Biochemist: The target is a winged helix-turn-helix domain from Bacteroidota, with this sequence: MKDEIGINAGLIWQHINLKGECSLKTLKKELKLNDAKTNLALGWLTREGKIGSFEKEGEQIYFLIF

The binder is an antibody Fv, numbered sequentially along each chain, and it starts as: VH: EVQLQQSGAELVRPGASVKLSCTASGFTLINYDLHWVKQRPEQGLEWIGRIFPRTGLTRYAPKFQDKATITADTSSNTAYLQLSSLTSEDTAVYYCTRLHVGSDDDEDYWGQGTTLTVSS VL: DIQMTQTTSSLSASLGDRVTISCRASQDINRYLNWYQQKPDGTVKLLIYYADSLESGVPSRFSGSGSGTDYSLTISNLEQEDIATYFCQQLYNLPFTFGGGTKLEIK

This is the structural model for those sequences.
């Protein structure tokens, strides 16, 4: 579980790094990850201070912070 | 109604710098990546780079890394493209755009373009 | 950089025709491919995103297809307003490169 979370966090980070800000829905669809895996990895990135989020039209949008 | 309104045509001399602007209406720039694209006659479209205005984080195509500087002012809802050390190769139309990246169903929008002419 | 190739630079067709414009990537771009229309006045408009998704407000006679390295834009029932240059763009990896364009003319 911990190793998987780190791997998925890396995938999500690189996705946002290349593609720009995106929603939870888009991350799940484009990385083929379920809710649980995606949210765990986002939590990992948030705890590390690597991403921020804001709400747009009822959706959480994730972006890189540096 | 969503618009990206770009600044007017520019005629500049080689070696100078120029700063083009792109003002959003109908949406808030802070929430979106904003991209710049160059178009020369016969050479098609080239992606210059993008900025995420909330953080100021930029990404550039390698070709433009030492040519272009993209900035944004969220209080005026305006993004800028600065081009330095101008040469005839910089003569082009420049677009700002809210590109659609990936599978999201957010709409994209393109500015009307700004013509830059670099002439001695 | 990922090279995007539109081998047909110019295309002539009749009203009502079905035309297909091709775009090939130098590597797998995993459907991160957009199609744009640029009218003669310079106006640029997104038609298709993510290989086959129709942008809001775009007529359904436009469709996209493809995967991997090979992608196509199809225009059914060609209309006079479709006179334009059509560009593909990959959004898989930085920098987000464009194809060279295909200019469509009506005979």
């Amino acid at each position: 579980m911990k190793d998987e979370i780190g791997i998925n966090a890396g995938l999500i980070w690189q996705h946002i790094n290349l593609k720009g800000e995106c929603s939870l829905k888009t991350l799940k669809k484009e990385l083929k990850l379920n809710d649980a895996k995606t949210n765990l990895a986002l939590g990992w990135l948030t705890r590390e201070g690597k991403i921020g989020s804001f709400e747009k039209e009822g959706e959480q949008i994730y972006f890189l912070i540096f | 109604e969503v618009q990206l309104q770009q600044s007017g045509a520019e005629l500049v001399r080689p070696g100078a710098s120029v700063k083009l602007s792109c003002t959003a209406s109908g949406f808030t720039l802070i929430n979106y990546d904003l991209h710049w694209v160059k178009q020369r006659p016969e050479q098609g479209l080239e992606w210059i780079g993008r900025i995420f205005p909330r953080t100021g984080l930029t990404r550039y195509a390698p070709k433009f890394q030492d040519k272009a500087t993209i900035t944004a002012d969220t209080s005026s809802n305006t993004a800028y493209l600065q081009l330095s050390s101008l040469t005839s190769e910089d003569t082009a139309v420049y677009y700002c755009t809210r590109l659609h990246v990936g599978s999201d169903d957010d709409e994209d929008y393109w500015g009307q373009g700004t013509t830059l002419t670099v002439s001695s | 950089d990922i090279q995007m190739t539109q081998t047909t630079s110019s295309l002539s067709a009749s009203l009502g025709d079905r035309v297909t414009i091709s775009c090939r990537a130098s590597q797998d771009i995993n459907r991160y491919l957009n199609w744009y229309q640029q009218k003669p006045d310079g106006t640029v408009k997104l038609l298709i995103y993510y290989a086959d998704s129709l942008e809001s407000g775009v007529p359904s006679r436009f469709s996209g297809s493809g995967s991997g390295t090979d992608y196509s834009l199809t225009i059914s029932n060609l209309e006079q307003e479709d006179i334009a240059t059509y560009f593909c763009q990959q959004l898989y990896n930085l920098p987000f490169t464009f194809g060279g364009g295909t200019k469509l003319e009506i005979k």

Where does it sit?

Structural biologist: The site spans the target's helical residues N17, L18, K19, T26, K29 and E30, strand residues F54, K56, F63 and L64, and loop residues G20, E21 and F66. All structures and binding effects here are computed predictions, not measurements.

Biochemist: Is heavy-chain V101→Q + D104→N + light-chain Y32→R likely to harm binding?

Structural biologist: Yes, likely very harmful. In CDR-H3, V101 rests against target K19 and D104 hydrogen-bonds to target T26, while light-chain Y32 touches target K19 and E30. The variant has no reliable pose, so the cause is unclear and the start remains the working design.

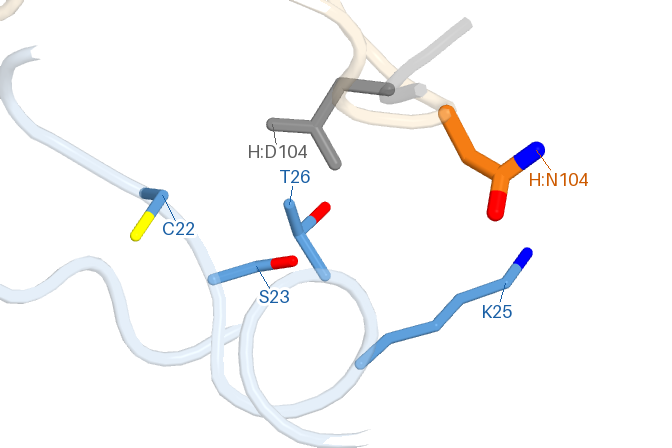
Heavy-chain D104→N overlaid on the earlier pose near target K25 and T26, with the old side chain gray, the new orange and target residues blue. In every panel, a dashed line is a polar contact in that particular model; the text counts only contacts that most of the models share.

Biochemist: Choose a label for heavy-chain R54→T + V101→W + S103→I: beneficial, detrimental or neutral.

Structural biologist: Strongly detrimental, as predicted. R54 lies against target F54 and F63, and S103 hydrogen-bonds to target E30. Isoleucine lacks the hydroxyl, and tryptophan might crowd target K19, but without a trustworthy pose these are guesses.

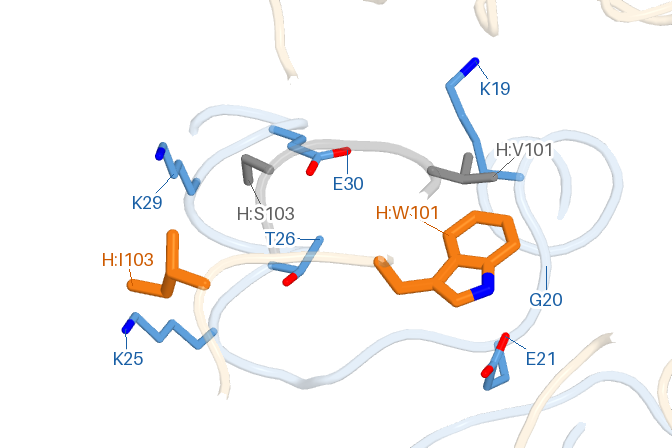
Heavy-chain V101→W + S103→I overlaid on the earlier pose near target K19, K29 and E30.

Biochemist: Suppose someone swaps in heavy-chain Y32→L. Is that an upgrade?

Structural biologist: No, a predicted downgrade. This CDR-H1 tyrosine lies against target K56, whereas leucine finds no lasting contact. Its neighbors suffer too: N31 loses target F54, and D33 its hydrogen bond to the target E21 backbone. Leucine probably lacks the ring's reach.

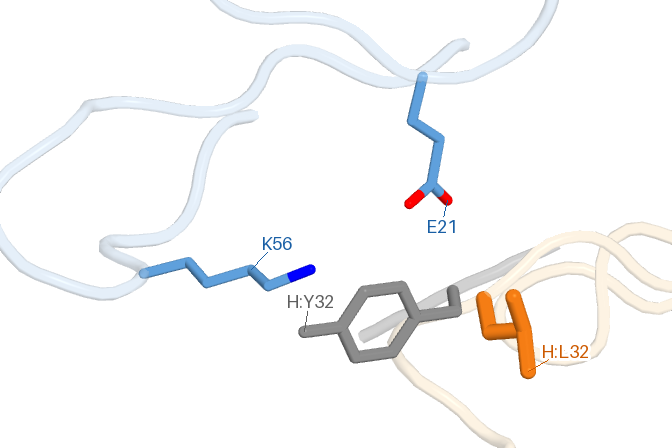
Heavy-chain Y32→L with target E21 and K56.

Biochemist: Rate heavy-chain F52→H as positive, negative or null for affinity.

Structural biologist: Positive, most likely. Histidine keeps this CDR-H2 position's packing against target E21 and F63 and adds a hydrogen bond to E21. A ring that can donate a hydrogen bond seems to suit a spot between an acid and an aromatic. This becomes the working design.

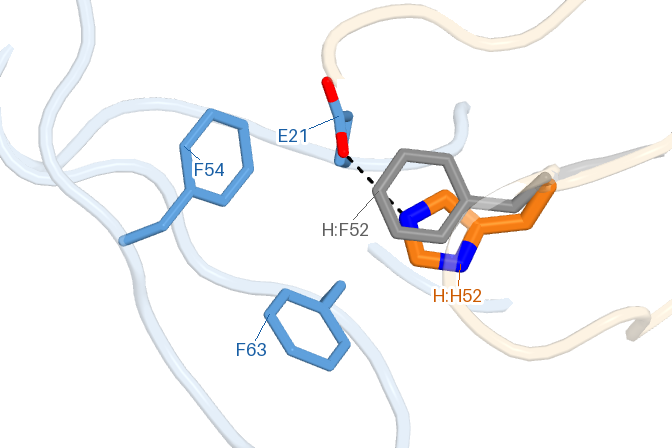
Heavy-chain F52→H with target E21, F54 and F63.

Biochemist: Would heavy-chain Y32→F + S103→V + light-chain Y92→L hurt binding?

Structural biologist: Yes, it is expected to hurt badly. The original residues meet target K56, E30 and K19, respectively. Each substitution removes a hydroxyl, including the serine's beside E30, but the variant cannot be placed with confidence and none can be singled out.

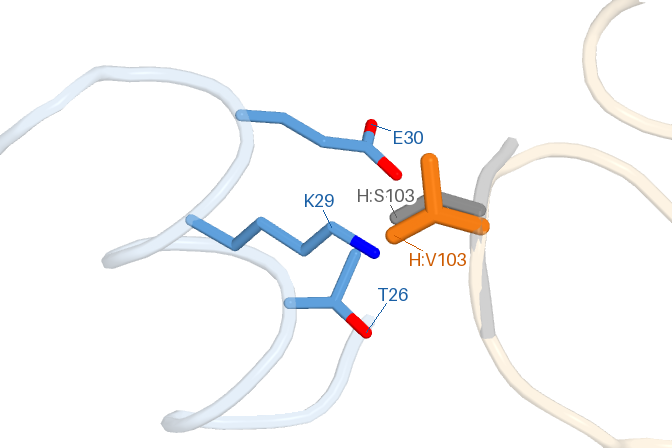
Heavy-chain S103→V overlaid on the earlier pose near target T26, K29 and E30.

Biochemist: Which label fits heavy-chain D33→L + R59→Y + V101→I?

Structural biologist: Detrimental, by a wide predicted margin. L33 trades a hydrogen bond to the target E21 backbone for contact with target G20, and I101 gains a backbone hydrogen bond to target K19. However, Y59 loses the arginine's hydrogen bonds to target N17, and the salt bridge from heavy-chain D106 to target K56 disappears. Those polar losses may outweigh the gains.

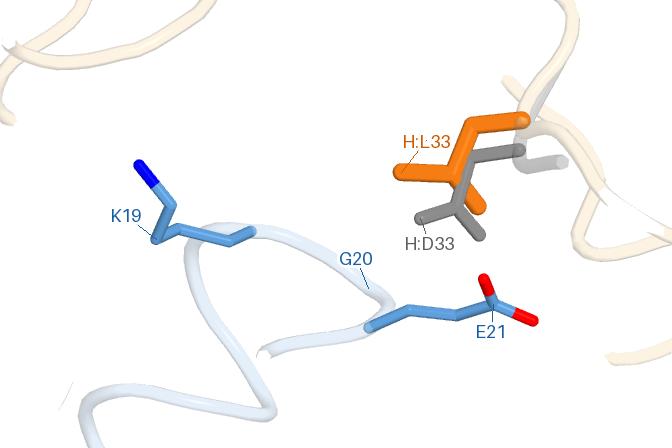
Heavy-chain D33→L with target K19, G20 and E21.

Biochemist: Would swapping in heavy-chain L57→Y + light-chain L91→A + Y92→N be an upgrade?

Structural biologist: Yes, a predicted upgrade, and the new working design. Y57 keeps target F66, perhaps favoring ring against ring, but gives up target L64. In CDR-L3, A91 retains its backbone hydrogen bond to target K19, while N92 loses its own. Heavy-chain V101 gains one there, and the heavy-chain D106 salt bridge goes. These mixed changes don't reveal which substitution helps.

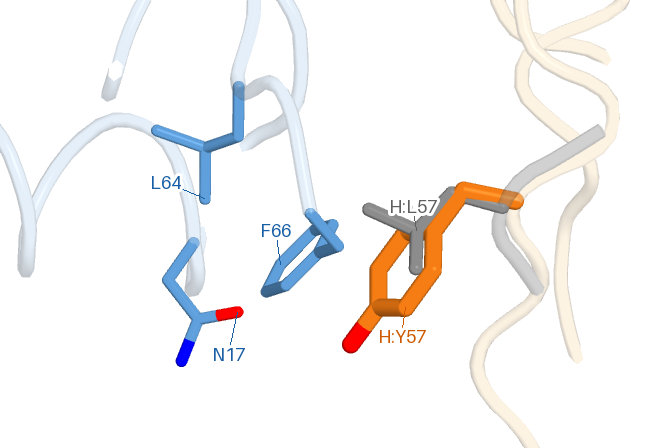
Heavy-chain L57→Y with target N17, L64 and F66.

Biochemist: How do you rate heavy-chain R50→L + Y57→R + light-chain Y32→L for affinity?

Structural biologist: Sharply negative, most likely. R50 hydrogen-bonds to the backbone of target N17 and L18, and light-chain Y32 to target E30; leucine side chains can do neither. The ring beside target F66 also goes. No dependable pose emerges to show which loss matters.

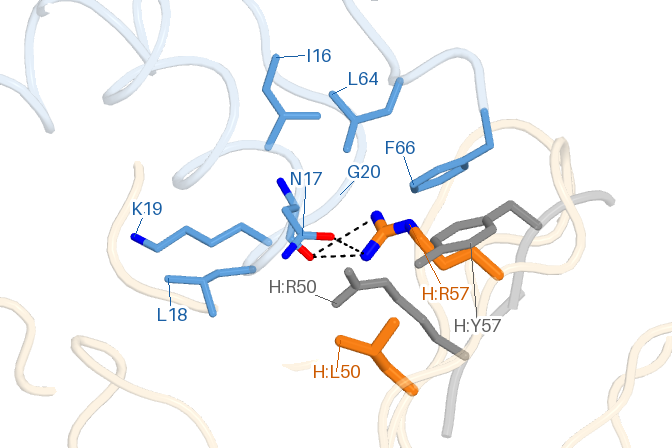
Heavy-chain R50→L + Y57→R overlaid on or near the site formed by target N17, L18 and F66.

Biochemist: Is heavy-chain L29→I likely to be harmful?

Structural biologist: No, likely neutral. Neither side chain at this CDR-H1 position keeps in contact with the target, which probably explains the indifference. The working design retains leucine.

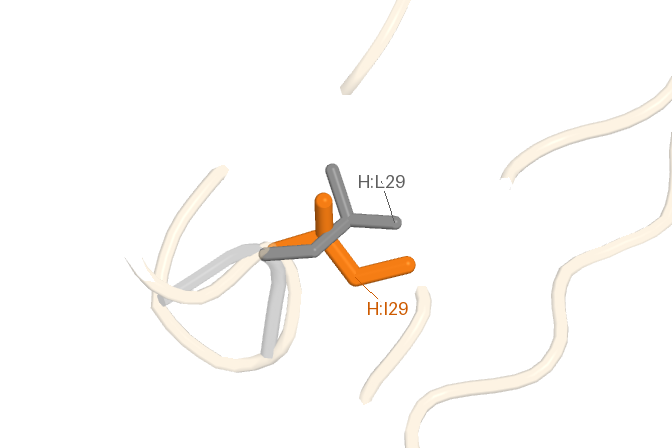
Heavy-chain L29→I, with no target residue close enough to draw.

Biochemist: Pick a label for heavy-chain Y57→H + R59→E + S103→A.

Structural biologist: Very detrimental in the prediction. H57 still meets target F66, but E59 only grazes target N17, where arginine makes hydrogen bonds. A103 keeps a backbone hydrogen bond to target E30 but loses the side-chain one, along with the backbone bond to target K29. Heavy-chain N31 also lets go of target F54 and K56. The lost hydrogen bonds plausibly contribute.

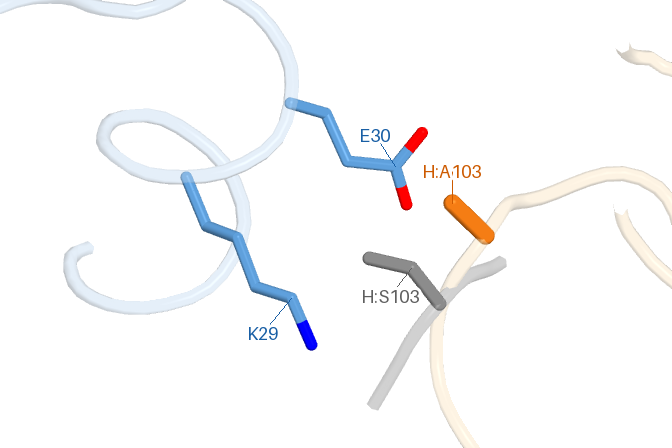
Heavy-chain S103→A with target K29 and E30.

Biochemist: Suppose heavy-chain R50→Y + H52→D + T55→I goes in. Is that a step up?

Structural biologist: No, a large predicted step down, with no credible pose. It removes the arginine that grips the target N17 and L18 backbone and changes the threonine against target F63. Aspartate at 52 would also face target E21, so charge repulsion may play a part.

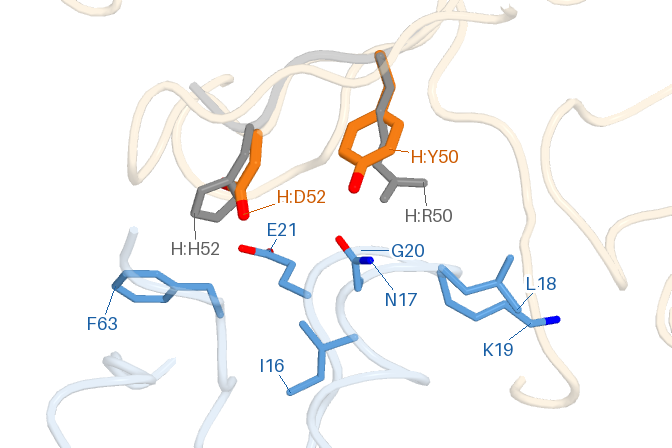
Heavy-chain R50→Y + H52→D overlaid on the earlier pose near target N17, L18, E21 and F63.

Biochemist: Is light-chain L94→D positive, negative or null for affinity?

Structural biologist: Strongly negative, most likely. This CDR-L3 leucine nestles against target L18, which aspartate scarcely reaches. Heavy-chain R59 and D33 also lose their hydrogen bonds to target N17 and E21. Putting a charge at this hydrophobic contact apparently unsettles the surrounding interface.

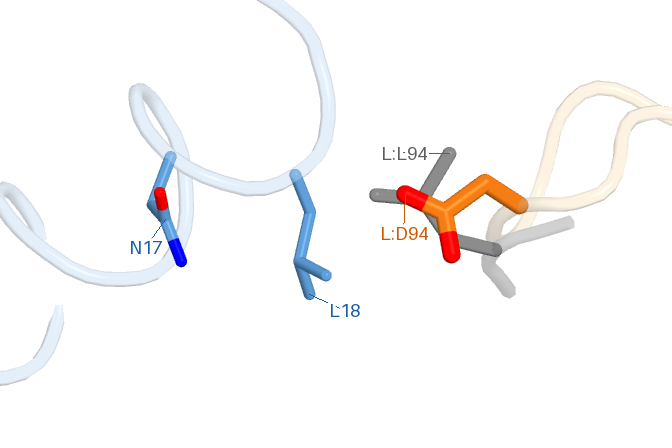
Light-chain L94→D with target N17 and L18.

Biochemist: Is heavy-chain D33→V + light-chain R31→N + N93→S likely to harm binding?

Structural biologist: No, likely beneficial, and it becomes the working design. V33 gives up a hydrogen bond but fits against target G20 and E21, and removes a negative charge beside that glutamate. Heavy-chain D106 regains its salt bridge to target K56, though D104 loses its hydrogen bond to target T26. The two light-chain positions make little or no contact, so valine is a plausible contributor, but it is never tested alone.

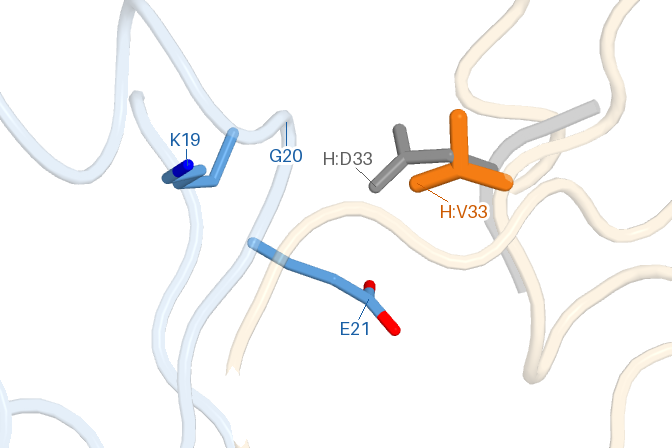
Heavy-chain D33→V with target K19, G20 and E21.

Biochemist: What label would you give heavy-chain Y32→W + G102→H + light-chain Y32→R?

Structural biologist: Markedly detrimental, by prediction. W32 still lies against target K56, and H102 reaches target K19. But light-chain R32 loses the tyrosine's packing on target K19 and E30 and its hydrogen bond to E30, while heavy-chain S103 loses its backbone bond to E30. A weakened hold on that helix may be responsible.

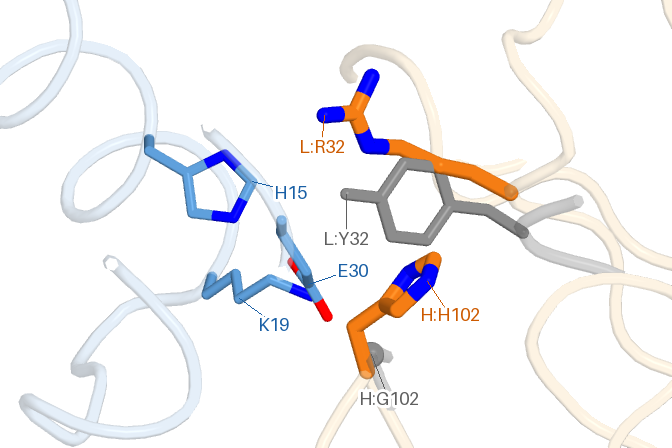
Light-chain Y32→R + heavy-chain G102→H with target H15, K19 and E30.

Biochemist: If someone swaps in heavy-chain S103→P, is that an upgrade?

Structural biologist: No, a steep predicted downgrade. Proline still touches target E30, but loses both hydrogen bonds to it and the contact with target K29. It has neither a hydroxyl nor a backbone NH to donate, and may also distort CDR-H3.

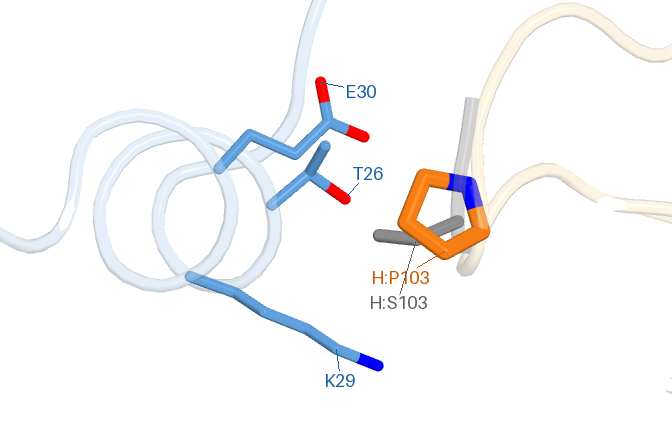
Heavy-chain S103→P with target T26, K29 and E30.

Biochemist: Which design is best overall?

Structural biologist: The one carrying heavy-chain D33→V + F52→H + L57→Y + light-chain R31→N + L91→A + Y92→N + N93→S. It is predicted to bind far better than the start, with a confidently modelled interface. Its sequence is: VH: EVQLQQSGAELVRPGASVKLSCTASGFTLINYVLHWVKQRPEQGLEWIGRIHPRTGYTRYAPKFQDKATITADTSSNTAYLQLSSLTSEDTAVYYCTRLHVGSDDDEDYWGQGTTLTVSS VL: DIQMTQTTSSLSASLGDRVTISCRASQDINNYLNWYQQKPDGTVKLLIYYADSLESGVPSRFSGSGSGTDYSLTISNLEQEDIATYFCQQANSLPFTFGGGTKLEIK

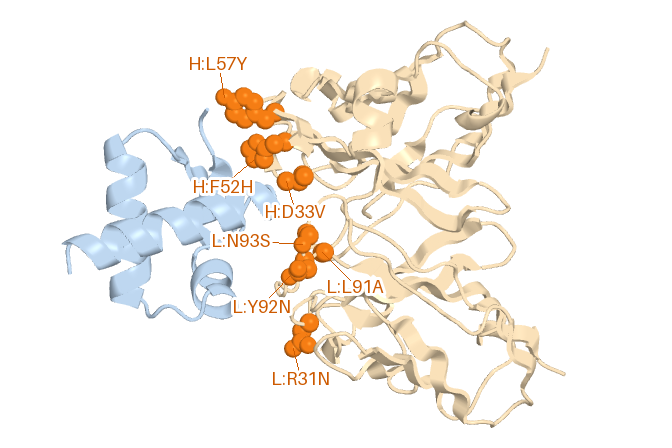
The final complex, with the target pale blue, the binder pale orange and side chains that differ from the start as orange spheres.

Biochemist: So what does this target want from a binder?

Structural biologist: Single substitutions give the clearest guidance. The predictions favor heavy-chain H52, a hydrogen-bonding ring beside target E21 and F63; heavy-chain Y32, reaching target K56; heavy-chain S103, a small polar residue bonding to target E30; and hydrophobic light-chain L94 against target L18.

More tentatively, from combined substitutions, they favor heavy-chain R50 and R59 as hydrogen-bond donors around target N17, a small uncharged residue at heavy-chain 33 by target G20 and E21, tyrosine at heavy-chain 57 against target F66, and light-chain Y32 spanning target K19 and E30.

They argue against aspartate at light-chain 94, leucine at heavy-chain 32 and proline at heavy-chain 103, and, less certainly, against acidic side chains facing target E21 or removing the hydrogen-bond donors at target N17 and E30.